Recognition of TusA by a small designed protein

A protein surface that mixes hydrocarbon with charge poses a double problem: a partner must displace water from the nonpolar groups while leaving the charged ones paired or solvated. The site considered here, on the sulfur carrier protein TusA from Methanocorpusculaceae, presents such a mixture across its helices and loops. Its partner is a 90-residue minibinder.

Target sequence: MTETLDITGKVCPICLLAVDKELKKLSSGEELVVVCDHAPAATASIPEYCENRNHRCSVKMIENGLWEISITKN

Starting binder sequence: VEIIDADDEELAREIGRVVRVDAGGNRIVWIGPFRDDNFRRVFWIAIMVREGDRALIAVVGQHFKSRRAAERYVDDNYERLVAEVRAALQ

Computed backbone of the complex, before any changes:
């Protein structure tokens, strides 16, 4: 199952709190796709959060200033 | 304040440091670092208020250039911040 979360216009800590809340609704192996327009969150904070929890995380810039982060819940 | 309907005290403790605890743990303030769009270090403030079975975490709608500035904001605004979160719990 794949869920999506749009956090455009948000900055941390709101970005991380929202991601964590959505991931808590998912089961291991399920995917969350996050759309984010805050570079520090997309390229550093969210990936670091995922690493600390052993979630699989890939980051793709889909246009200038806009990132798609694919997270697979551990 | 921006209200996050999340009872995620654990994450707040991971990404920030507790600077105030009141009401037997039912009111907690965190201050933590992050980087703005220019990757400069700034500080956020989050506050949790719990009443009965419900709790909300709110994030102050501005960021601070130093931890000390964030701490001073908490000292100056604590009761107002608590009141705003309590109103949102209603």
């Amino acid at each position: 199952m794949t869920e999506t979360l749009d956090i455009t216009g948000k900055v941390c800590p709101i970005c991380l709190l929202a991601v964590d809340k959505e991931l808590k609704k998912l089961s291991s192996g399920e995917e969350l796709v996050v759309v984010c327009d805050h570079a520090p969150a997309a390229t550093a904070s969210i990936p670091e959060y995922c690493e600390n929890r052993n979630h699989r995380c890939s980051v793709k810039m889909i246009e200038n200033g806009l990132w798609e982060i694919s997270i697979t819940k551990n | 304040v921006e209200i996050i309907d999340a009872d995620d005290e654990e994450l707040a403790r991971e990404i920030g440091r507790v600077v105030r605890v009141d009401a037997g743990g039912n009111r907690i303030v965190w201050i933590g670092p992050f980087r703005d769009d220019n990757f400069r270090r700034v500080f956020w403030i989050a506050i949790m208020v719990r009443e009965g079975d419900r709790a909300l975490i709110a994030v102050v709608g501005q960021h601070f250039k130093s931890r000390r500035a964030a701490e001073r904001y908490v000292d100056d605004n604590y009761e107002r911040l608590v009141a705003e979160v309590r109103a949102a719990l209603q």

Each round makes one or two substitutions in the template, the best binder so far, and compares the variant with it. All structures and effects on binding are predictions, not measurements, and may be mistaken.

Round 1 makes Asp8Leu in the binder's first helix, where the aspartate forms a salt bridge with target Lys24 but lies near the like charge of target Asp20. Predicted binding is about the same, and the template stands. The leucine rests against target Leu17 and Lys21, so nonpolar contact and relief of repulsion may roughly repay the lost ion pair.

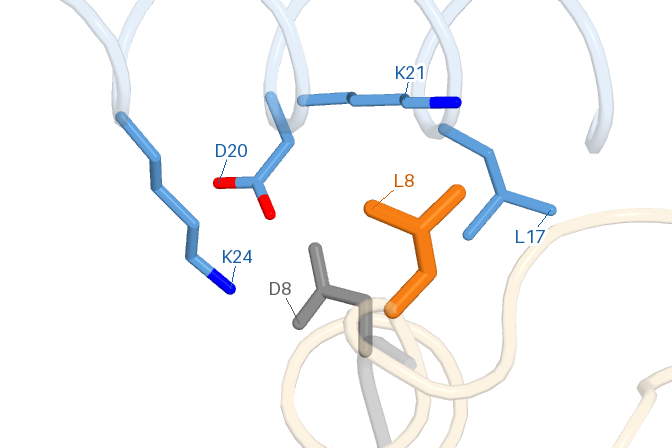
Asp8Leu, with the old side chain gray, the new one orange, and target Leu17, Asp20, Lys21 and Lys24 blue. Throughout, dashed lines are the polar contacts of just the one model drawn; some don't hold up in repeat predictions, and the text doesn't count them.

Round 2 brings Glu2Tyr/Trp44Val. Glu2, on the binder's first strand, pairs with target Lys10 and touches target Ile14, while Trp44, on the fourth, covers target Pro13. The variant is predicted to bind worse and is set aside. It cannot be placed reliably on the target, and either the missing charge or the missing indole ring could be responsible.

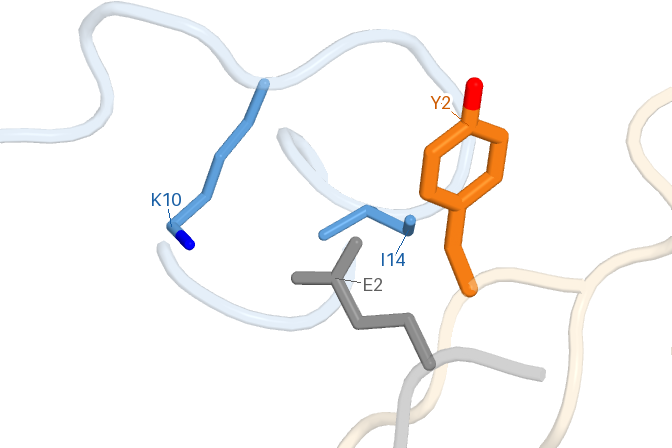
Glu2Tyr beside target Lys10 and Ile14.

In round 3, Glu14Met replaces a first-helix glutamate that forms a salt bridge with target Arg53. The result is a predicted loss, and glutamate stays. No dependable model of the complex emerges, so the contacts cannot say whether the cost lies in removing glutamate or in introducing methionine.

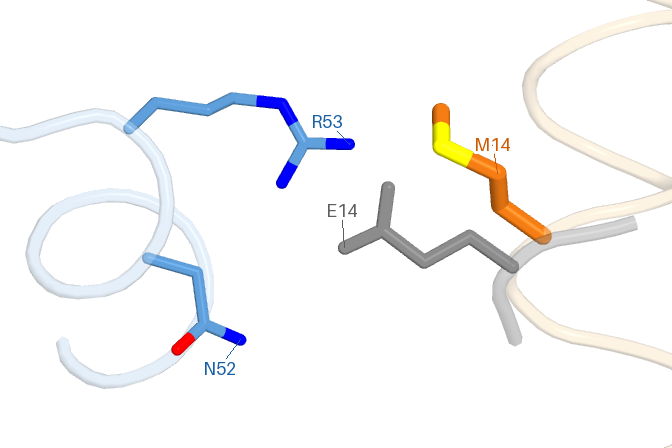
Glu14Met with target Asn52 and Arg53.

Round 4, Glu2Val/Val59Leu, changes the partner of target Lys10 together with a fifth-strand valine lying against target Pro13 and Ile14. The pair comes out far behind in the prediction and is dropped. Its binding geometry is uncertain. Leucine may crowd a snug junction, but that effect cannot be separated from the loss of the salt bridge.

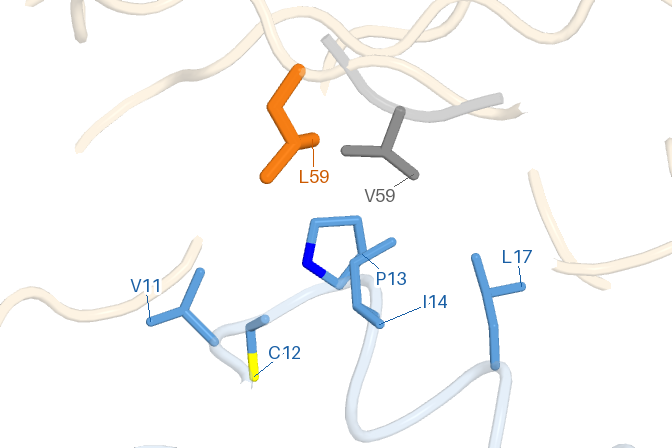
Val59Leu among target Val11, Cys12, Pro13, Ile14 and Leu17.

Round 5 makes Trp44Asn alone, at the contact with target Pro13. This variant is expected to be a weaker binder, and tryptophan is retained. Although the new contacts are unresolved, aromatic faces generally stack well on proline rings, and a small polar amide is probably a poor substitute.

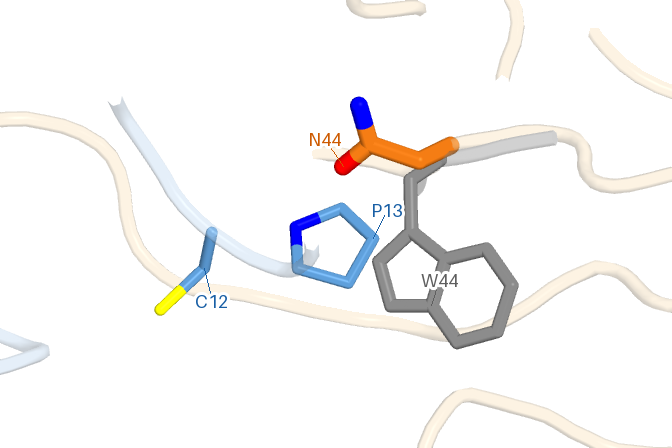
Trp44Asn near target Cys12 and Pro13.

His63Asp, in round 6, alters a binder loop residue that leans on target Val11. It comes out behind in the prediction and is not kept. The variant has no well-defined placement; perhaps this template needs the loop contact to hold its position.

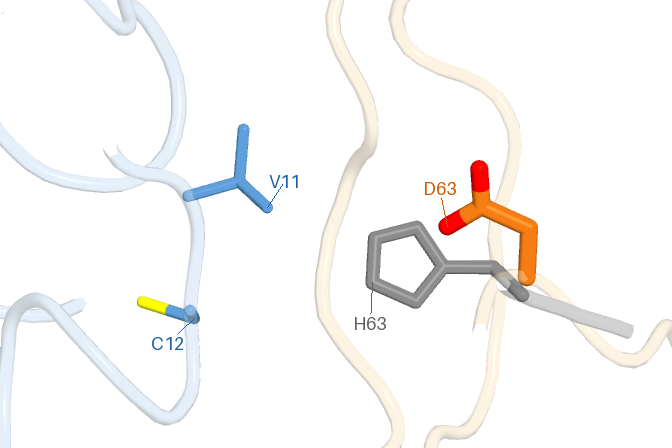
His63Asp laid onto the earlier design's pose, with target Val11 and Cys12.

Round 7 combines Ile4Phe/Phe34Met. The first-strand isoleucine touches target Ile14 and Leu17, and the third-strand phenylalanine touches target Val11 and Cys12. The variant is predicted to bind better and becomes the template. Binder Phe4 now meets target Leu17 and Ala18, while Met34 keeps its predecessor's partners. Broader coverage of the target helix or a more pliable group beside the target loop could explain this, but neither substitution is tested alone.

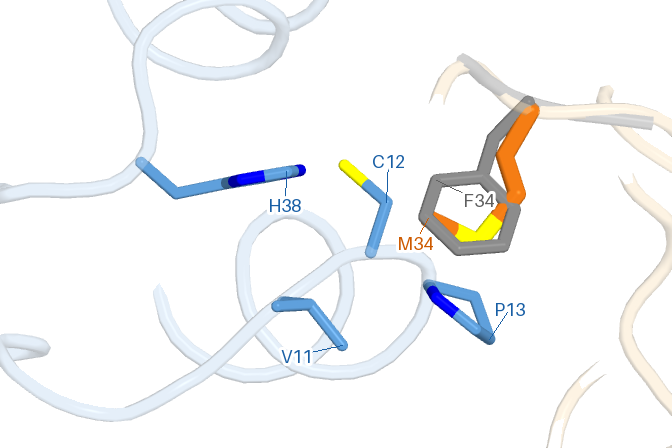
Phe34Met with target Val11, Cys12, Pro13 and His38.

In round 8, Ala12Leu enlarges a first-helix residue that has no consistent contact with the target. A predicted gain follows, and the leucine is carried forward. It reaches target Leu17, probably burying nonpolar surface that a methyl group is too short to cover.

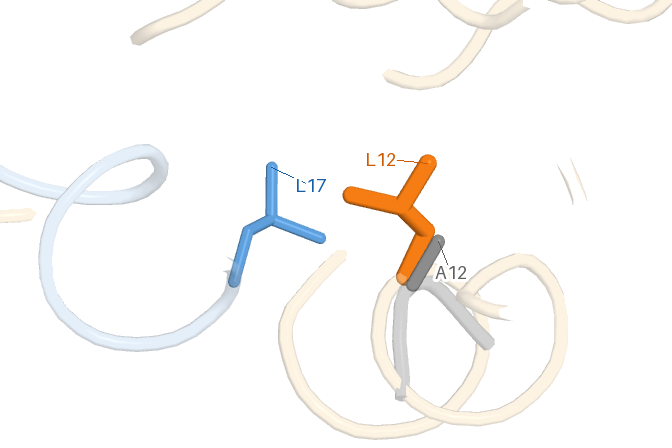
Ala12Leu and target Leu17.

Round 9 makes Met34Ala, shortening the side chain that lies against target Val11 and Cys12. The variant comes out ahead in the prediction and takes over as template. Alanine only grazes target Cys12, so added contact does not explain the result. A small residue may let the target loop settle without crowding, or spare the cost of immobilizing a flexible chain.

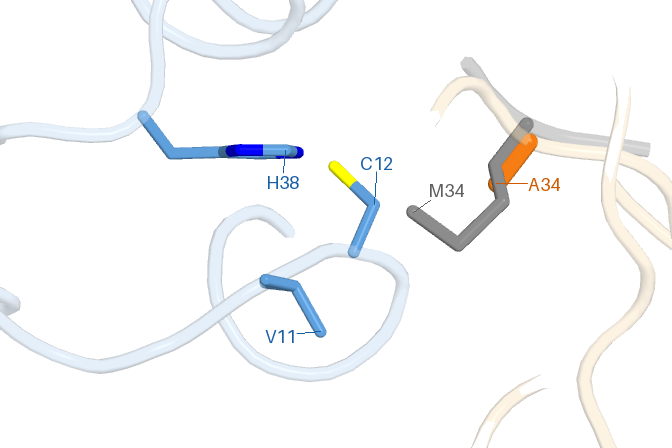
Met34Ala beside target Val11, Cys12 and His38.

Round 10 introduces Ile15Ser/Val59Ser, at a first-helix contact with target Leu16 and the strand contact with target Pro13 and Ile14. The predicted loss is large, and neither serine is kept. Binder Ser15 scarcely reaches Leu16, and Ser59 retains only Ile14. Contacts appear from binder Phe4 and Asp5 to target Lys21, and from binder Leu12 to target Pro13, but they apparently cannot compensate for putting small hydroxyl-bearing groups against hydrocarbon.

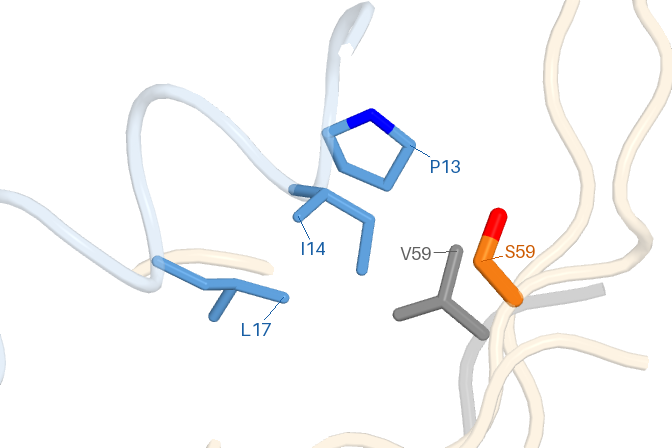
Val59Ser with target Pro13, Ile14 and Leu17.

Leu11Tyr/Ala34Trp follows in round 11. The first-helix leucine nestles among target Leu16, Leu17, Asp20 and Tyr49, whereas the alanine just brushes target Cys12. The variant is predicted to bind far worse and is discarded. No trustworthy arrangement is found for it. Crowding is plausible at either site, and would fit the preference for alanine over methionine at position 34.

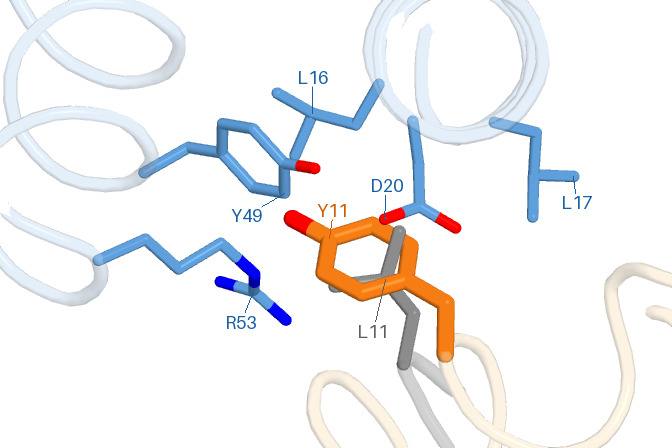
Leu11Tyr among target Leu16, Leu17, Asp20, Tyr49 and Arg53.

Round 12 tests Arg41Thr at a fourth-strand position with no lasting target contact. The prediction is essentially unchanged, as is the template. Threonine also stays clear of the target, which probably explains the indifference.

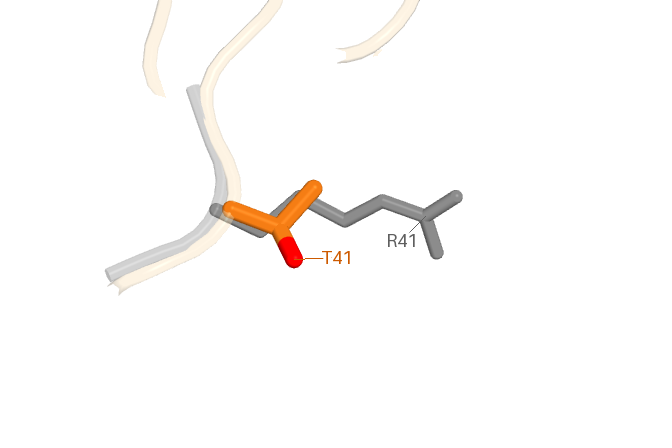
Arg41Thr, with no target residue close enough to draw.

Round 13 applies His63Asp to the present template, whose histidine touches target Val11 and hydrogen-bonds to the backbone of target Cys12. This time the variant comes out level in the prediction, and histidine stays. The aspartate makes no persistent contact, but binder Gln62 now lies against target Val11 and Ile14. That compensation, or the substitutions adopted since round 6, may make the histidine dispensable.

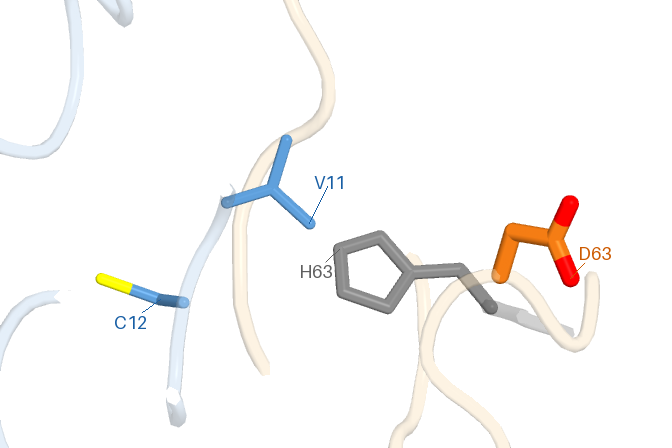
His63Asp next to target Val11 and Cys12.

In round 14, Ala88Glu adds a charge to the binder's second helix, where the alanine does not engage the target. There is no appreciable predicted change, and the template is kept. The glutamate likewise finds no target partner and presumably remains in water.

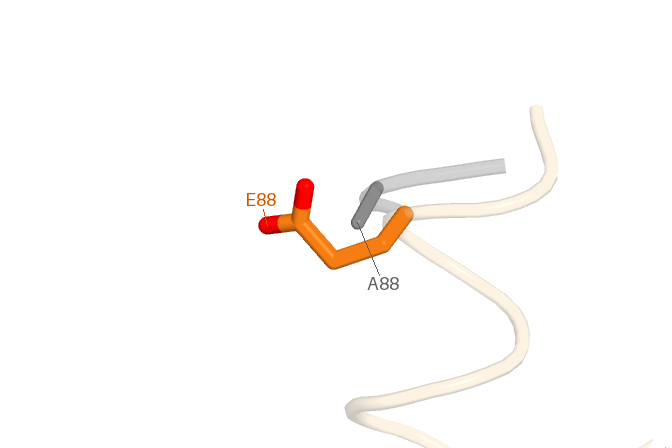
Ala88Glu, with no target residue within drawing range.

Round 15 makes Asp36Phe/Trp44Thr. The third-strand aspartate lightly touches target His38 and Pro40, and the tryptophan covers target Pro13. The variant is expected to be a much weaker binder and is dropped. Its position on the target is undetermined. The result agrees with the other replacements of Trp44, although the bulky phenylalanine may add a penalty of its own.

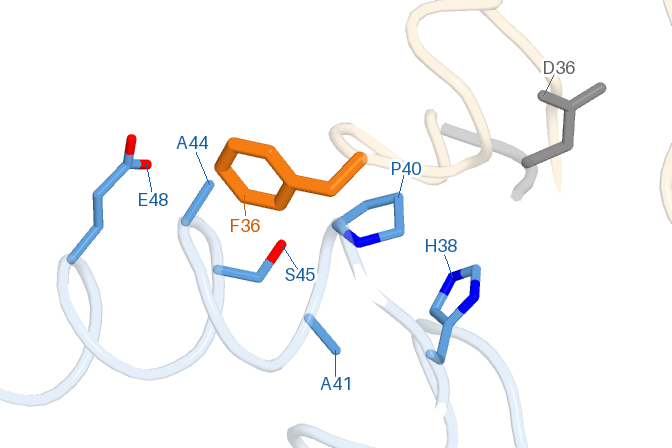
Asp36Phe laid onto the earlier design's pose, with target His38, Pro40, Ala41, Ala44, Ser45 and Glu48.

Round 16 brings Val1Ser/Asp8Ser. The terminal valine has no regular target contact, while the aspartate touches target Leu17, pairs with target Lys24 and sits near target Asp20. The predicted gain is large, and both serines enter the template. Binder Ser1 remains unengaged, and Ser8 only skims Leu17 and Lys24. Relief of charge repulsion may help, but leucine removes the same charge without benefit in round 1, on an earlier template. Serine's small size or polarity may therefore matter, and a contribution from position 1 cannot be excluded.

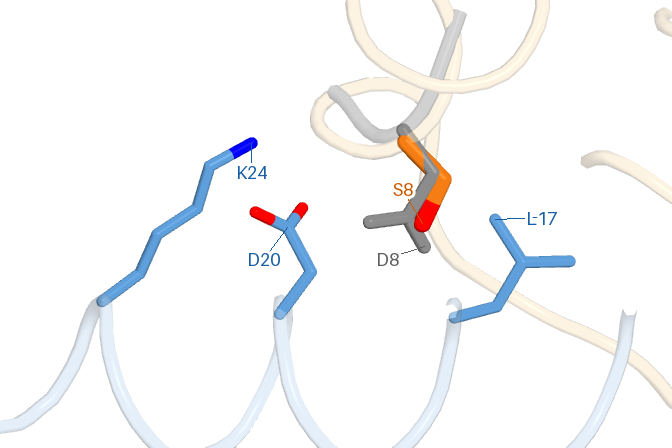
Asp8Ser with target Leu17, Asp20 and Lys24.

Arg35Gln, in round 17, changes a third-strand residue that makes a backbone hydrogen bond with target His38 and rests on target Pro40. Predicted binding is comparable, so arginine remains. Glutamine preserves both interactions, suggesting that neither needs the positive charge.

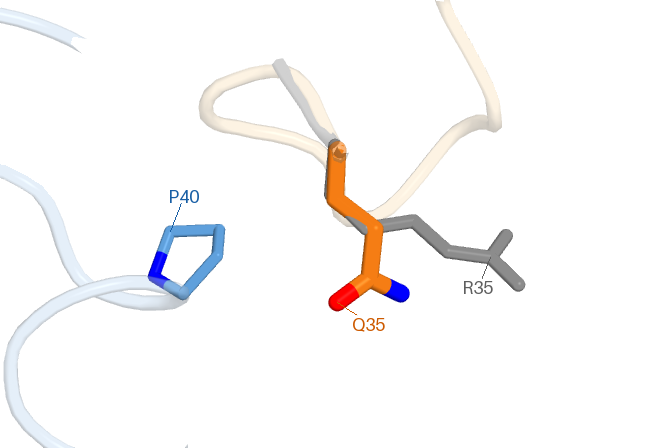
Arg35Gln beside target Pro40.

Round 18 makes Glu14Lys, reversing the charge that pairs with target Arg53. The variant and template are about even in the prediction, and glutamate is retained. Lysine puts like charges close together without evident cost, perhaps because water screens them. Loss of the salt bridge alone is thus unlikely to explain the methionine result in round 3.

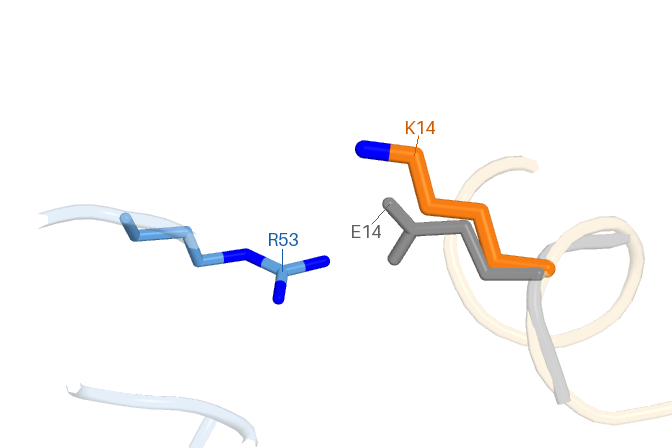
Glu14Lys and target Arg53.

The best design of the series is the template from round 16. It differs from the start by Val1Ser/Ile4Phe/Asp8Ser/Ala12Leu/Phe34Ala and is predicted to bind far better, with a confidently modelled interface.

Final binder sequence: SEIFDADSEELLREIGRVVRVDAGGNRIVWIGPARDDNFRRVFWIAIMVREGDRALIAVVGQHFKSRRAAERYVDDNYERLVAEVRAALQ

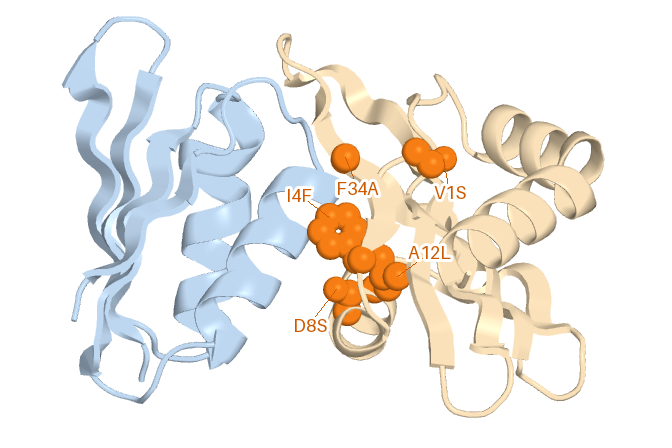
The final complex, with the target pale blue, the binder pale orange, and side chains that differ from the start as orange spheres.

The predictions favor a binder that covers target Pro13, Ile14, Leu16 and Leu17 with well-fitted nonpolar groups. Binder Trp44 on the proline and Leu12 on Leu17 have the support of single substitutions. Phe4, Leu11, Ile15 and Val59 complete the binder's patch, although their evidence comes from paired changes. Small side chains are favored alongside it: alanine at position 34 near target Cys12, and probably serine at position 8 near target Asp20 and Lys24.

Around this patch, binder Glu2 pairs with target Lys10 and is never varied alone, while the contacts of binder Asp37 and Phe39 with target residues 38 to 40 are untested. Position 35 accepts glutamine, position 14 accepts either charge although methionine fares worse on the starting template, and the value of His63 depends on its context. The predictions argue against removing the ring at position 44 and, less certainly, against small polar residues at 15 and 59 or large aromatic ones at 11 and 34.